# Changing a minibinder against a weevil odorant binding protein

The target was odorant binding protein 28 from the sweet potato weevil, Cylas formicarius.

Target sequence: MFRILILCAAIATFSDCAYNKTEKLEVFFKDCQTKTGASQEDFEAIKQRRIPDTPEGLCMVECIFSKLKIFRDGKFNKNGMVLTFTPVLKGDMGKVKKLNEVATKCEKEVATKRNEKCQMVRTLIDCFSKYGNDLGLANQ

The starting design, an 83-residue minibinder: NPSSSSSSEEEREAANSRFIAAFMAMIILLAYIVASGGNDEDVIEAVRAAIARLEEELEKDPDDEFIRELIEGLKELLEDLSQ

This is the structural model for those sequences.
């Protein structure tokens, strides 16, 4: 409950419904956990904003990404990522265009790679991290 | 600092961890929004506000096909959420 209030100022406007929305979020994640066989430790890693190290945990993240249109048919969906991130970025054109630039570079870098045991998730996130300092998500 | 790659690598690894945490926080926020779906008026208003902001940007640069395609995609998303 209070974790949502602490994590993001943008979520602060939803504080009145945070408990019910937290339950829907739990159901959302548990659907992917069940489908992939990810352990509770994998699920906790995701809640703590980390990437799990196991194949089942990576597949849980891929399942989540598919629900968010970041993946489609086991492949990175660049246009889906940019589209779904745009409302969270509040249509800030500087950030949205930078997101599109990073996503385009990473689409090219992963184009020839296989998604064995959901490894594309890790490859893709490492790629975003390489170029993503320009996005201001982890602004320091 | 010694000009060692190990010190520069430690800074890069810390930045990588901070980026991953911020990125996953955005993923959790997006999951929250999607899990709330079309039954959450605030989600629909956020999509509408993003469209309005982009339409203002398009007026400043009418030849920007990226903005135009993004607006079209967001309108389709809004339609899907309203179902």
């Amino acid at each position: 409950m209070f974790r949502i209030l602490i994590l993001c100022a943008a979520i602060a406007t939803f504080s009145d419904c945070a408990y019910n929305k937290t339950e829907k979020l739990e159901v959302f994640f548990k659907d992917c956990q069940t489908k992939t066989g990810a352990s509770q430790e994998d699920f906790e890693a995701i809640k703590q904003r980390r990437i799990p190290d196991t194949p089942e945990g990576l597949c849980m993240v891929e399942c989540i990404f598919s629900k968010l249109k970041i993946f489609r048919d086991g492949k990175f969906n660049k246009n889906g990522m940019v589209l779904t991130f745009t409302p969270v970025l509040k249509g800030d054109m500087g950030k949205v265009k930078k997101l599109n630039e990073v996503a385009t570079k990473c689409e090219k870098e992963v184009a020839t790679k296989r998604n064995e045991k959901c490894q594309m998730v890790r490859t893709l996130i490492d790629c975003f991290s390489k170029y993503g300092n320009d996005l201001g998500l982890a602004n320091q | 600092n010694p000009s060692s790659s190990s010190s520069s690598e430690e800074e890069r690894e810390a930045a990588n961890s901070r980026f991953i945490a911020a990125f996953m926080a955005m993923i959790i926020l997006l999951a929250y929004i999607v899990a709330s779906g079309g039954n959450d008026e605030d989600v629909i208003e956020a999509v509408r506000a993003a469209i309005a902001r982009l339409e203002e940007e398009l007026e400043k640069d009418p030849d920007d096909e990226f903005i135009r395609e993004l607006i079209e995609g967001l309108k389709e998303l809004l339609e899907d959420l309203s179902q």

The site was mostly helical. The binder's first helix lay along hydrophobic target residues, including Phe28, Phe65, Leu68, Phe85 and Phe128, with Lys21 and Lys24 near its end. Its other two helices met the target's stretch from Val82 to Asn100.

All structures and effects here are computational: a predicted interface score, rather than an assay, decided each outcome. Each trial changed the incumbent, meaning the best design up to that point.

## Trial 1: F19M and L30H

Together, F19M and L30H were predicted to be harmful. Met19 lost the target's Phe128, Leu137 and Ala138, though it reached Asn133. His30 kept leucine's partners but put a polar ring among largely hydrophobic side chains. Either change could have been responsible.

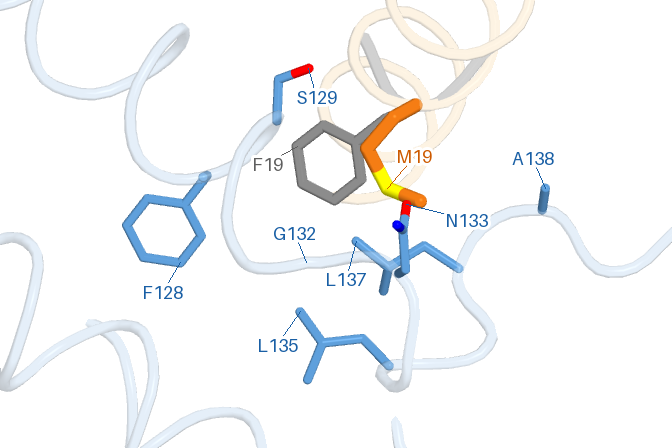
F19M near the target's Phe128, Ser129 and Leu137, with the old side chain gray, the new one orange and target residues blue. The close-ups each come from a single predicted structure, whose polar contacts are dashed; the text counts only contacts that most of the models share.

## Trial 2: L74Y

With L74Y, the modelled interface deteriorated. Leu74, on the third helix, had rested against the target's Leu83, Thr86 and Pro87. Tyrosine lost Leu83, and other binder residues came away from Pro87 and Val88, suggesting that the larger ring pried the surfaces apart.

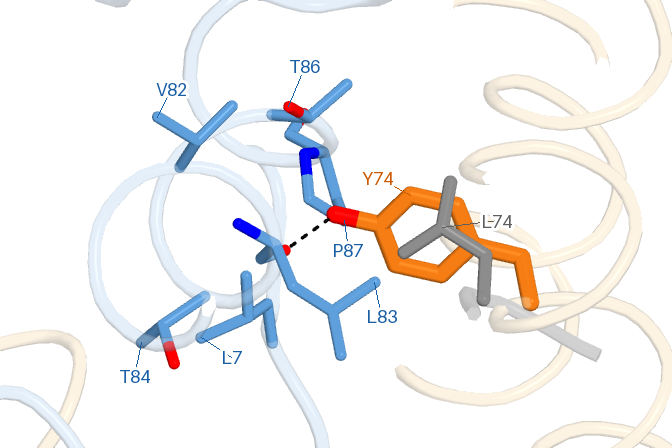
L74Y beside the target's Leu83, Thr86 and Pro87.

## Trial 3: R18Y, I20L and F23W

The combination of R18Y, I20L and F23W was inferior by the score. Phe23 had nestled among the target's Phe65, Met81, Phe85, Ile125 and Phe128. Tryptophan, perhaps too bulky, kept only Phe85, and the binder shifted. Leu20 also lost the target's Ile51, while position 18 made no lasting contact either way.

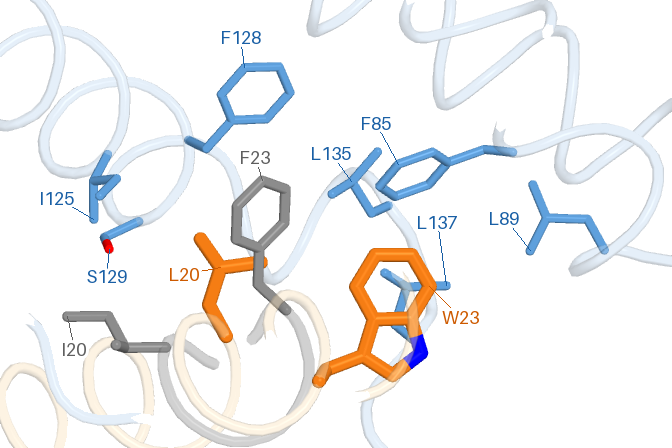
F23W and I20L near the target's Phe85, Ile125 and Phe128.

## Trial 4: I27V

I27V was predicted to be harmless, but no improvement. The shorter valine held on to the target's Phe65 and let go of Leu68 and Phe85, so those contacts appeared dispensable. Ile27 stayed.

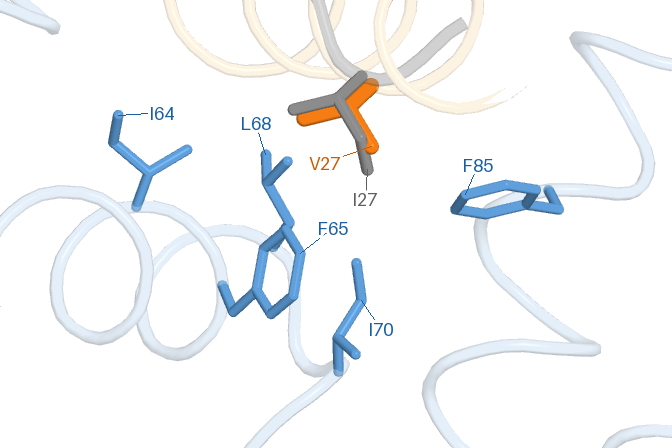
I27V among the target's Phe65, Leu68 and Phe85.

## Trial 5: F19I

Predicted binding was about the same with F19I, which was not adopted. Isoleucine lost the target's Phe128 but still covered Ser129, Gly132, Leu137 and Ala138. This surface apparently did not require an aromatic ring.

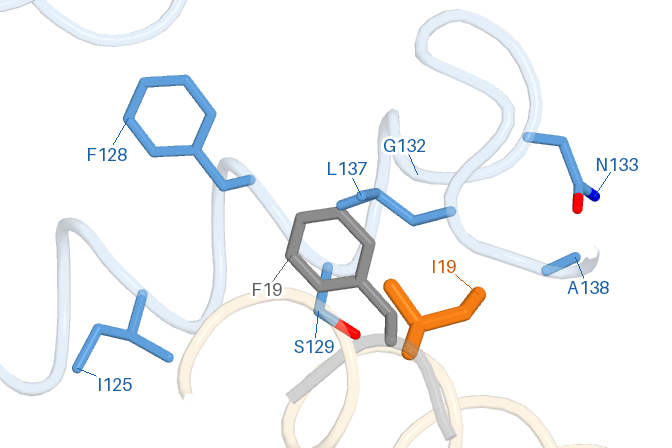
F19I by the target's Phe128, Gly132 and Leu137.

## Trial 6: A14R, N16Q and L29K

A14R, N16Q and L29K were computed to be favorable as a group, and all were carried forward. The longer Gln16 hydrogen-bonded to the target's Asp126, replacing asparagine's bond to Ser129. Lys29 only grazed the target's Val88, where leucine had packed, and position 14 still had no steady partner. The binder's Met26 also reached the target's Gln140. No single change could be given the credit.

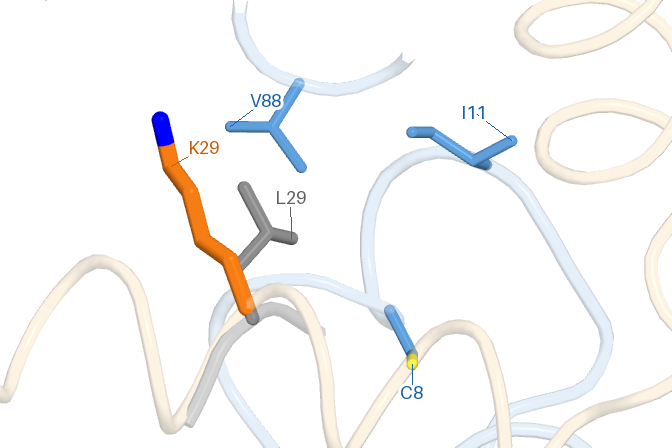
L29K with the target's Cys8, Ile11 and Val88.

## Trial 7: F19P, Y32F and L74N

Predicted binding was weaker with F19P, Y32F and L74N. Proline, which tends to disrupt helices, retained only the target's Ser129. Phe32 lacked the hydroxyl that had bonded to the target's Lys21, and polar Asn74 lost Leu83 and Pro87. Each was a plausible contributor.

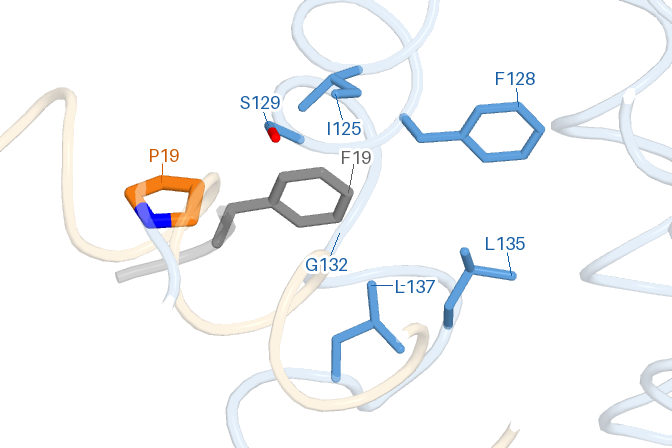
F19P facing the target's Phe128, Ser129 and Leu137.

## Trial 8: Q16L and M26W

Pairing Q16L with M26W was computed to be unfavorable. Leucine could not replace glutamine's hydrogen bond to the target's Asp126. Trp26 kept the target's Phe85 and Val88 but lost Gln140, so its extra bulk brought no new partner.

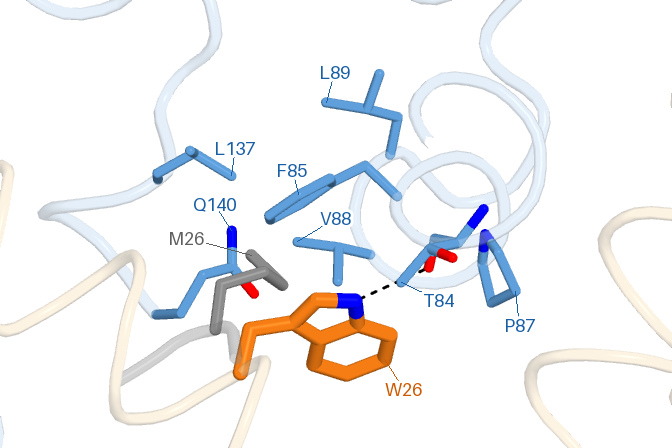
M26W near the target's Phe85, Val88 and Gln140.

## Trial 9: S36W and E57D

After S36W and E57D, the modelled interface deteriorated. Serine had only brushed the target's Lys24, whereas Trp36 lay against Asn20, Lys21 and Lys24. That polar patch may have been a poor home for a large aromatic group. On the second helix, the shorter Asp57 also nearly lost the target's Met93.

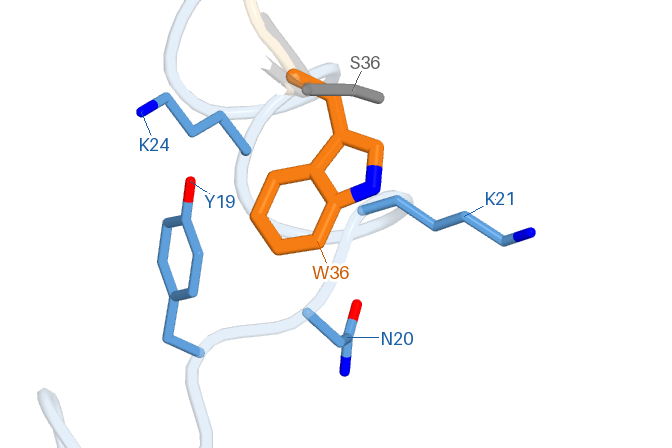
S36W against the target's Asn20, Lys21 and Lys24.

## Trial 10: I20L, F23L and V34A

The design carrying I20L, F23L and V34A was inferior by the score. Leu20 kept its partners this time, but Leu23 retained only the target's Phe85, and Ala34 lost Leu68. The binder's Gln16 also lost its hydrogen bond. Like tryptophan, leucine seemed to fit the hydrophobic cluster less well than phenylalanine, though neither was tested alone.

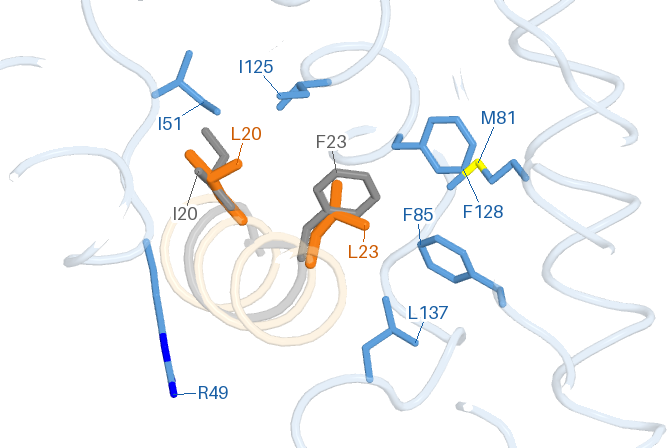
F23L and I20L among the target's Ile51, Phe85, Ile125 and Phe128.

## Trial 11: N39D and D80E

N39D and D80E were predicted to be helpful, and both joined the incumbent. In the loop after the first helix, Asn39 had scarcely met the target's Lys24; aspartate formed a salt bridge with it. Glu80 came just within reach of the target's Lys69. Both put negative charge near a lysine, and the salt bridge was the likelier, though unproven, cause.

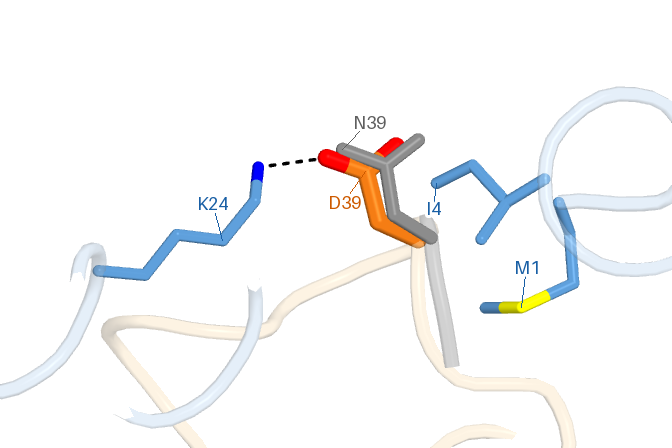
N39D beside the target's Lys24.

## Trial 12: A25F

A25F left the modelled interface about as good as before and was not kept. Phenylalanine met only the target's Arg49, as alanine had. Elsewhere, the binder's Arg53 lost a hydrogen bond to the backbone of the target's Lys90, at no evident cost.

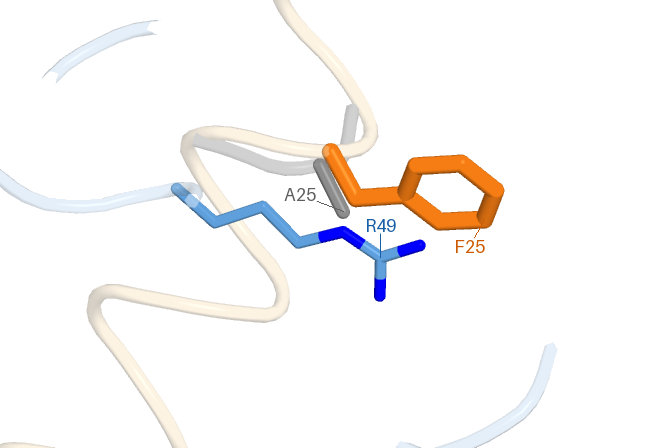
A25F next to the target's Arg49.

## Trial 13: D40V

With D40V, predicted binding was far weaker. Loop residue Asp40 had formed a salt bridge with the target's Lys21 in the starting design, but touched it only lightly in the incumbent. Valine made no steady contact, and the binder's Arg53 again lost its backbone bond. These small differences did not explain so large a drop; lost charge attraction or an altered loop shape might have mattered.

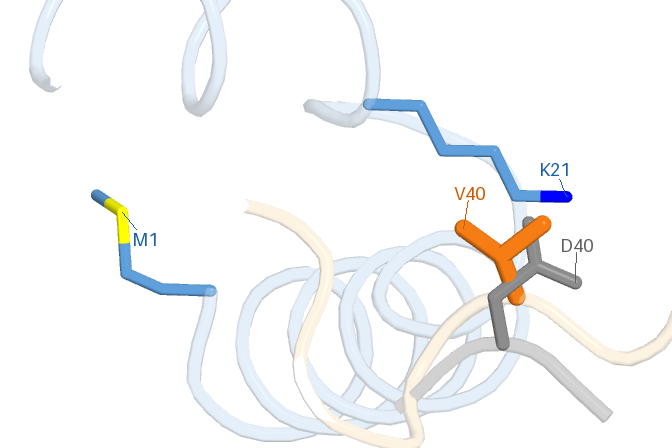
D40V near the target's Met1 and Lys21.

## Trial 14: L30A

L30A was superior by the score and became part of the incumbent. Alanine kept the target's Leu68 and Phe85 while giving up Thr84 and Val88. One helical turn away, the binder's Met26 gained the target's Leu89 and Leu137. The smaller side chain may have let the helix settle more snugly.

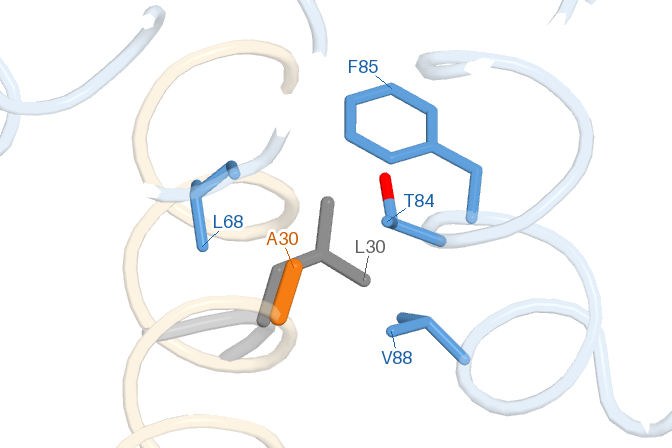
L30A facing the target's Leu68, Thr84, Phe85 and Val88.

## Trial 15: L74F

L74F was computed to be strongly unfavorable. Phenylalanine kept the target's Leu83, Thr86 and Pro87, but binder contacts vanished elsewhere: Val47 with Pro87, Arg53 with Asp92, and Phe19 with Leu135. As with tyrosine, a ring here seemed to disturb how the rest of the binder sat.

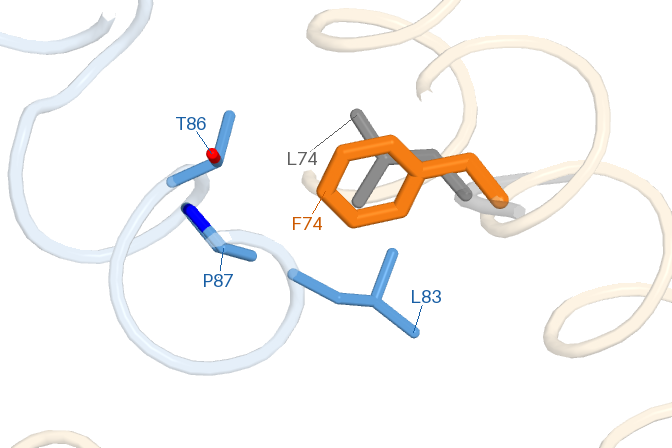
L74F against the target's Leu83, Thr86 and Pro87.

## Trial 16: F19I

Tried on the updated incumbent, F19I was again predicted to be neutral. Isoleucine kept only the target's Ser129 and Gly132, losing Phe128, Leu135 and Leu137, while the binder's Ile20 picked up Ser129. Phe19 remained, although its wider reach offered no clear advantage.

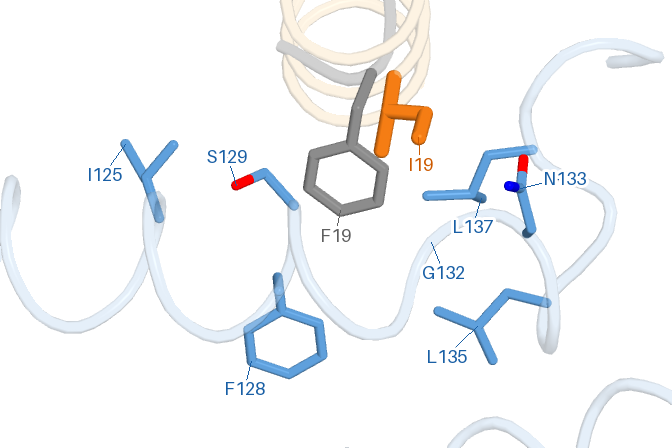
F19I near the target's Ser129, Gly132 and Leu135.

## Trial 17: V34E

V34E made little difference to predicted binding, and valine stayed. Glutamate touched the same target residues, Phe28 and Leu68. Its methylene groups may have supplied the packing while its charge remained exposed to water.

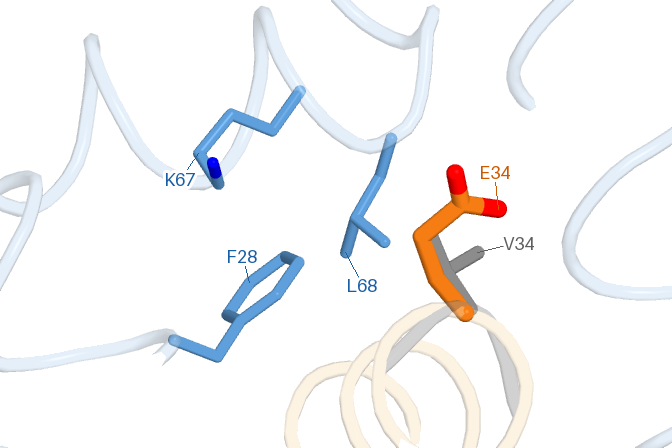
V34E beside the target's Phe28, Lys67 and Leu68.

## Trial 18: A15G, F19I and E57D

A15G, F19I and E57D together were roughly level with the incumbent and were not retained. Position 15 had no steady partner before or after. Ile19 lost the target's Phe128 and Leu135 but reached Ala138, and Asp57 only skimmed Gly91 and Met93. That E57D was tolerated here hinted that S36W had been the costlier change in trial 9.

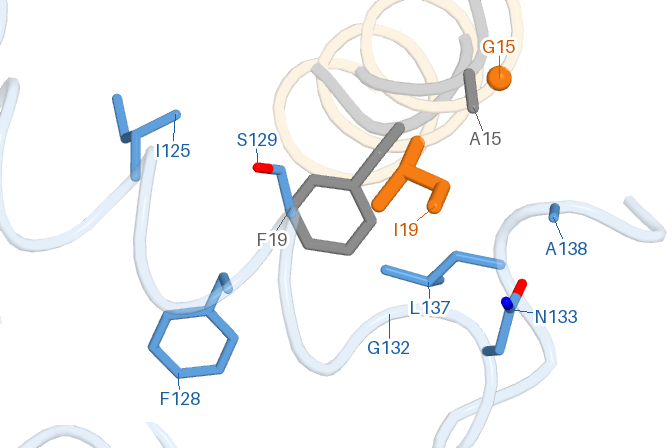
F19I and A15G near the target's Ser129, Gly132 and Leu137.

## The resulting design

The best design came from trial 14 and carried A14R, N16Q, L29K, L30A, N39D and D80E. It was far superior to the start by the score, and its interface was predicted with confidence.

Final sequence: NPSSSSSSEEERERAQSRFIAAFMAMIIKAAYIVASGGDDEDVIEAVRAAIARLEEELEKDPDDEFIRELIEGLKELLEELSQ

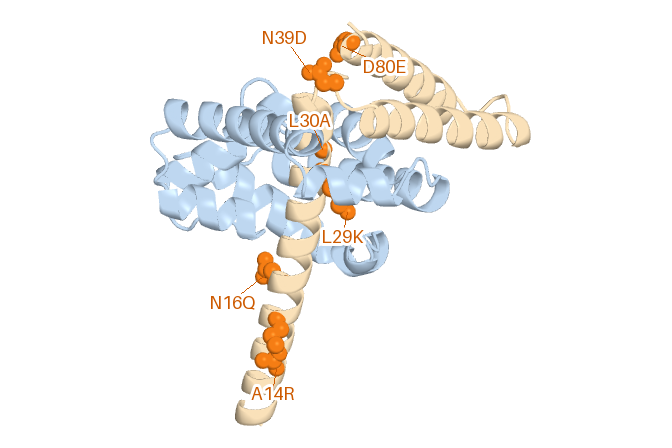
The final complex, with the target pale blue, the binder pale orange and side chains that differ from the start as orange spheres.

## What this target wants from a binder

The predictions favored a hydrophobic first helix with well-matched side chain sizes. Phe23 sat against the target's Met81, Ile125 and Phe128, flexible Met26 spread over Phe85, Val88, Leu89 and Leu137, and small Ala30 outperformed leucine. Position 19 accepted phenylalanine or isoleucine, 27 isoleucine or valine, and 34 valine or glutamate.

Beyond that helix, the models favored aspartates at binder positions 39 and 40, opposite the target's Lys24 and Lys21, and leucine at 74 against Leu83, Thr86 and Pro87. The binder's Arg53 and Asp64 made salt bridges with the target's Asp92 and Lys97, and its Phe66 packed by Val82 and Val96, but these positions were never varied.

The clearest predicted things to avoid were an aromatic ring at binder position 74 and valine in place of Asp40. Replacing Phe23, putting proline at 19 or adding tryptophan at 26 or 36 also looked unfavorable, though only ever alongside other changes.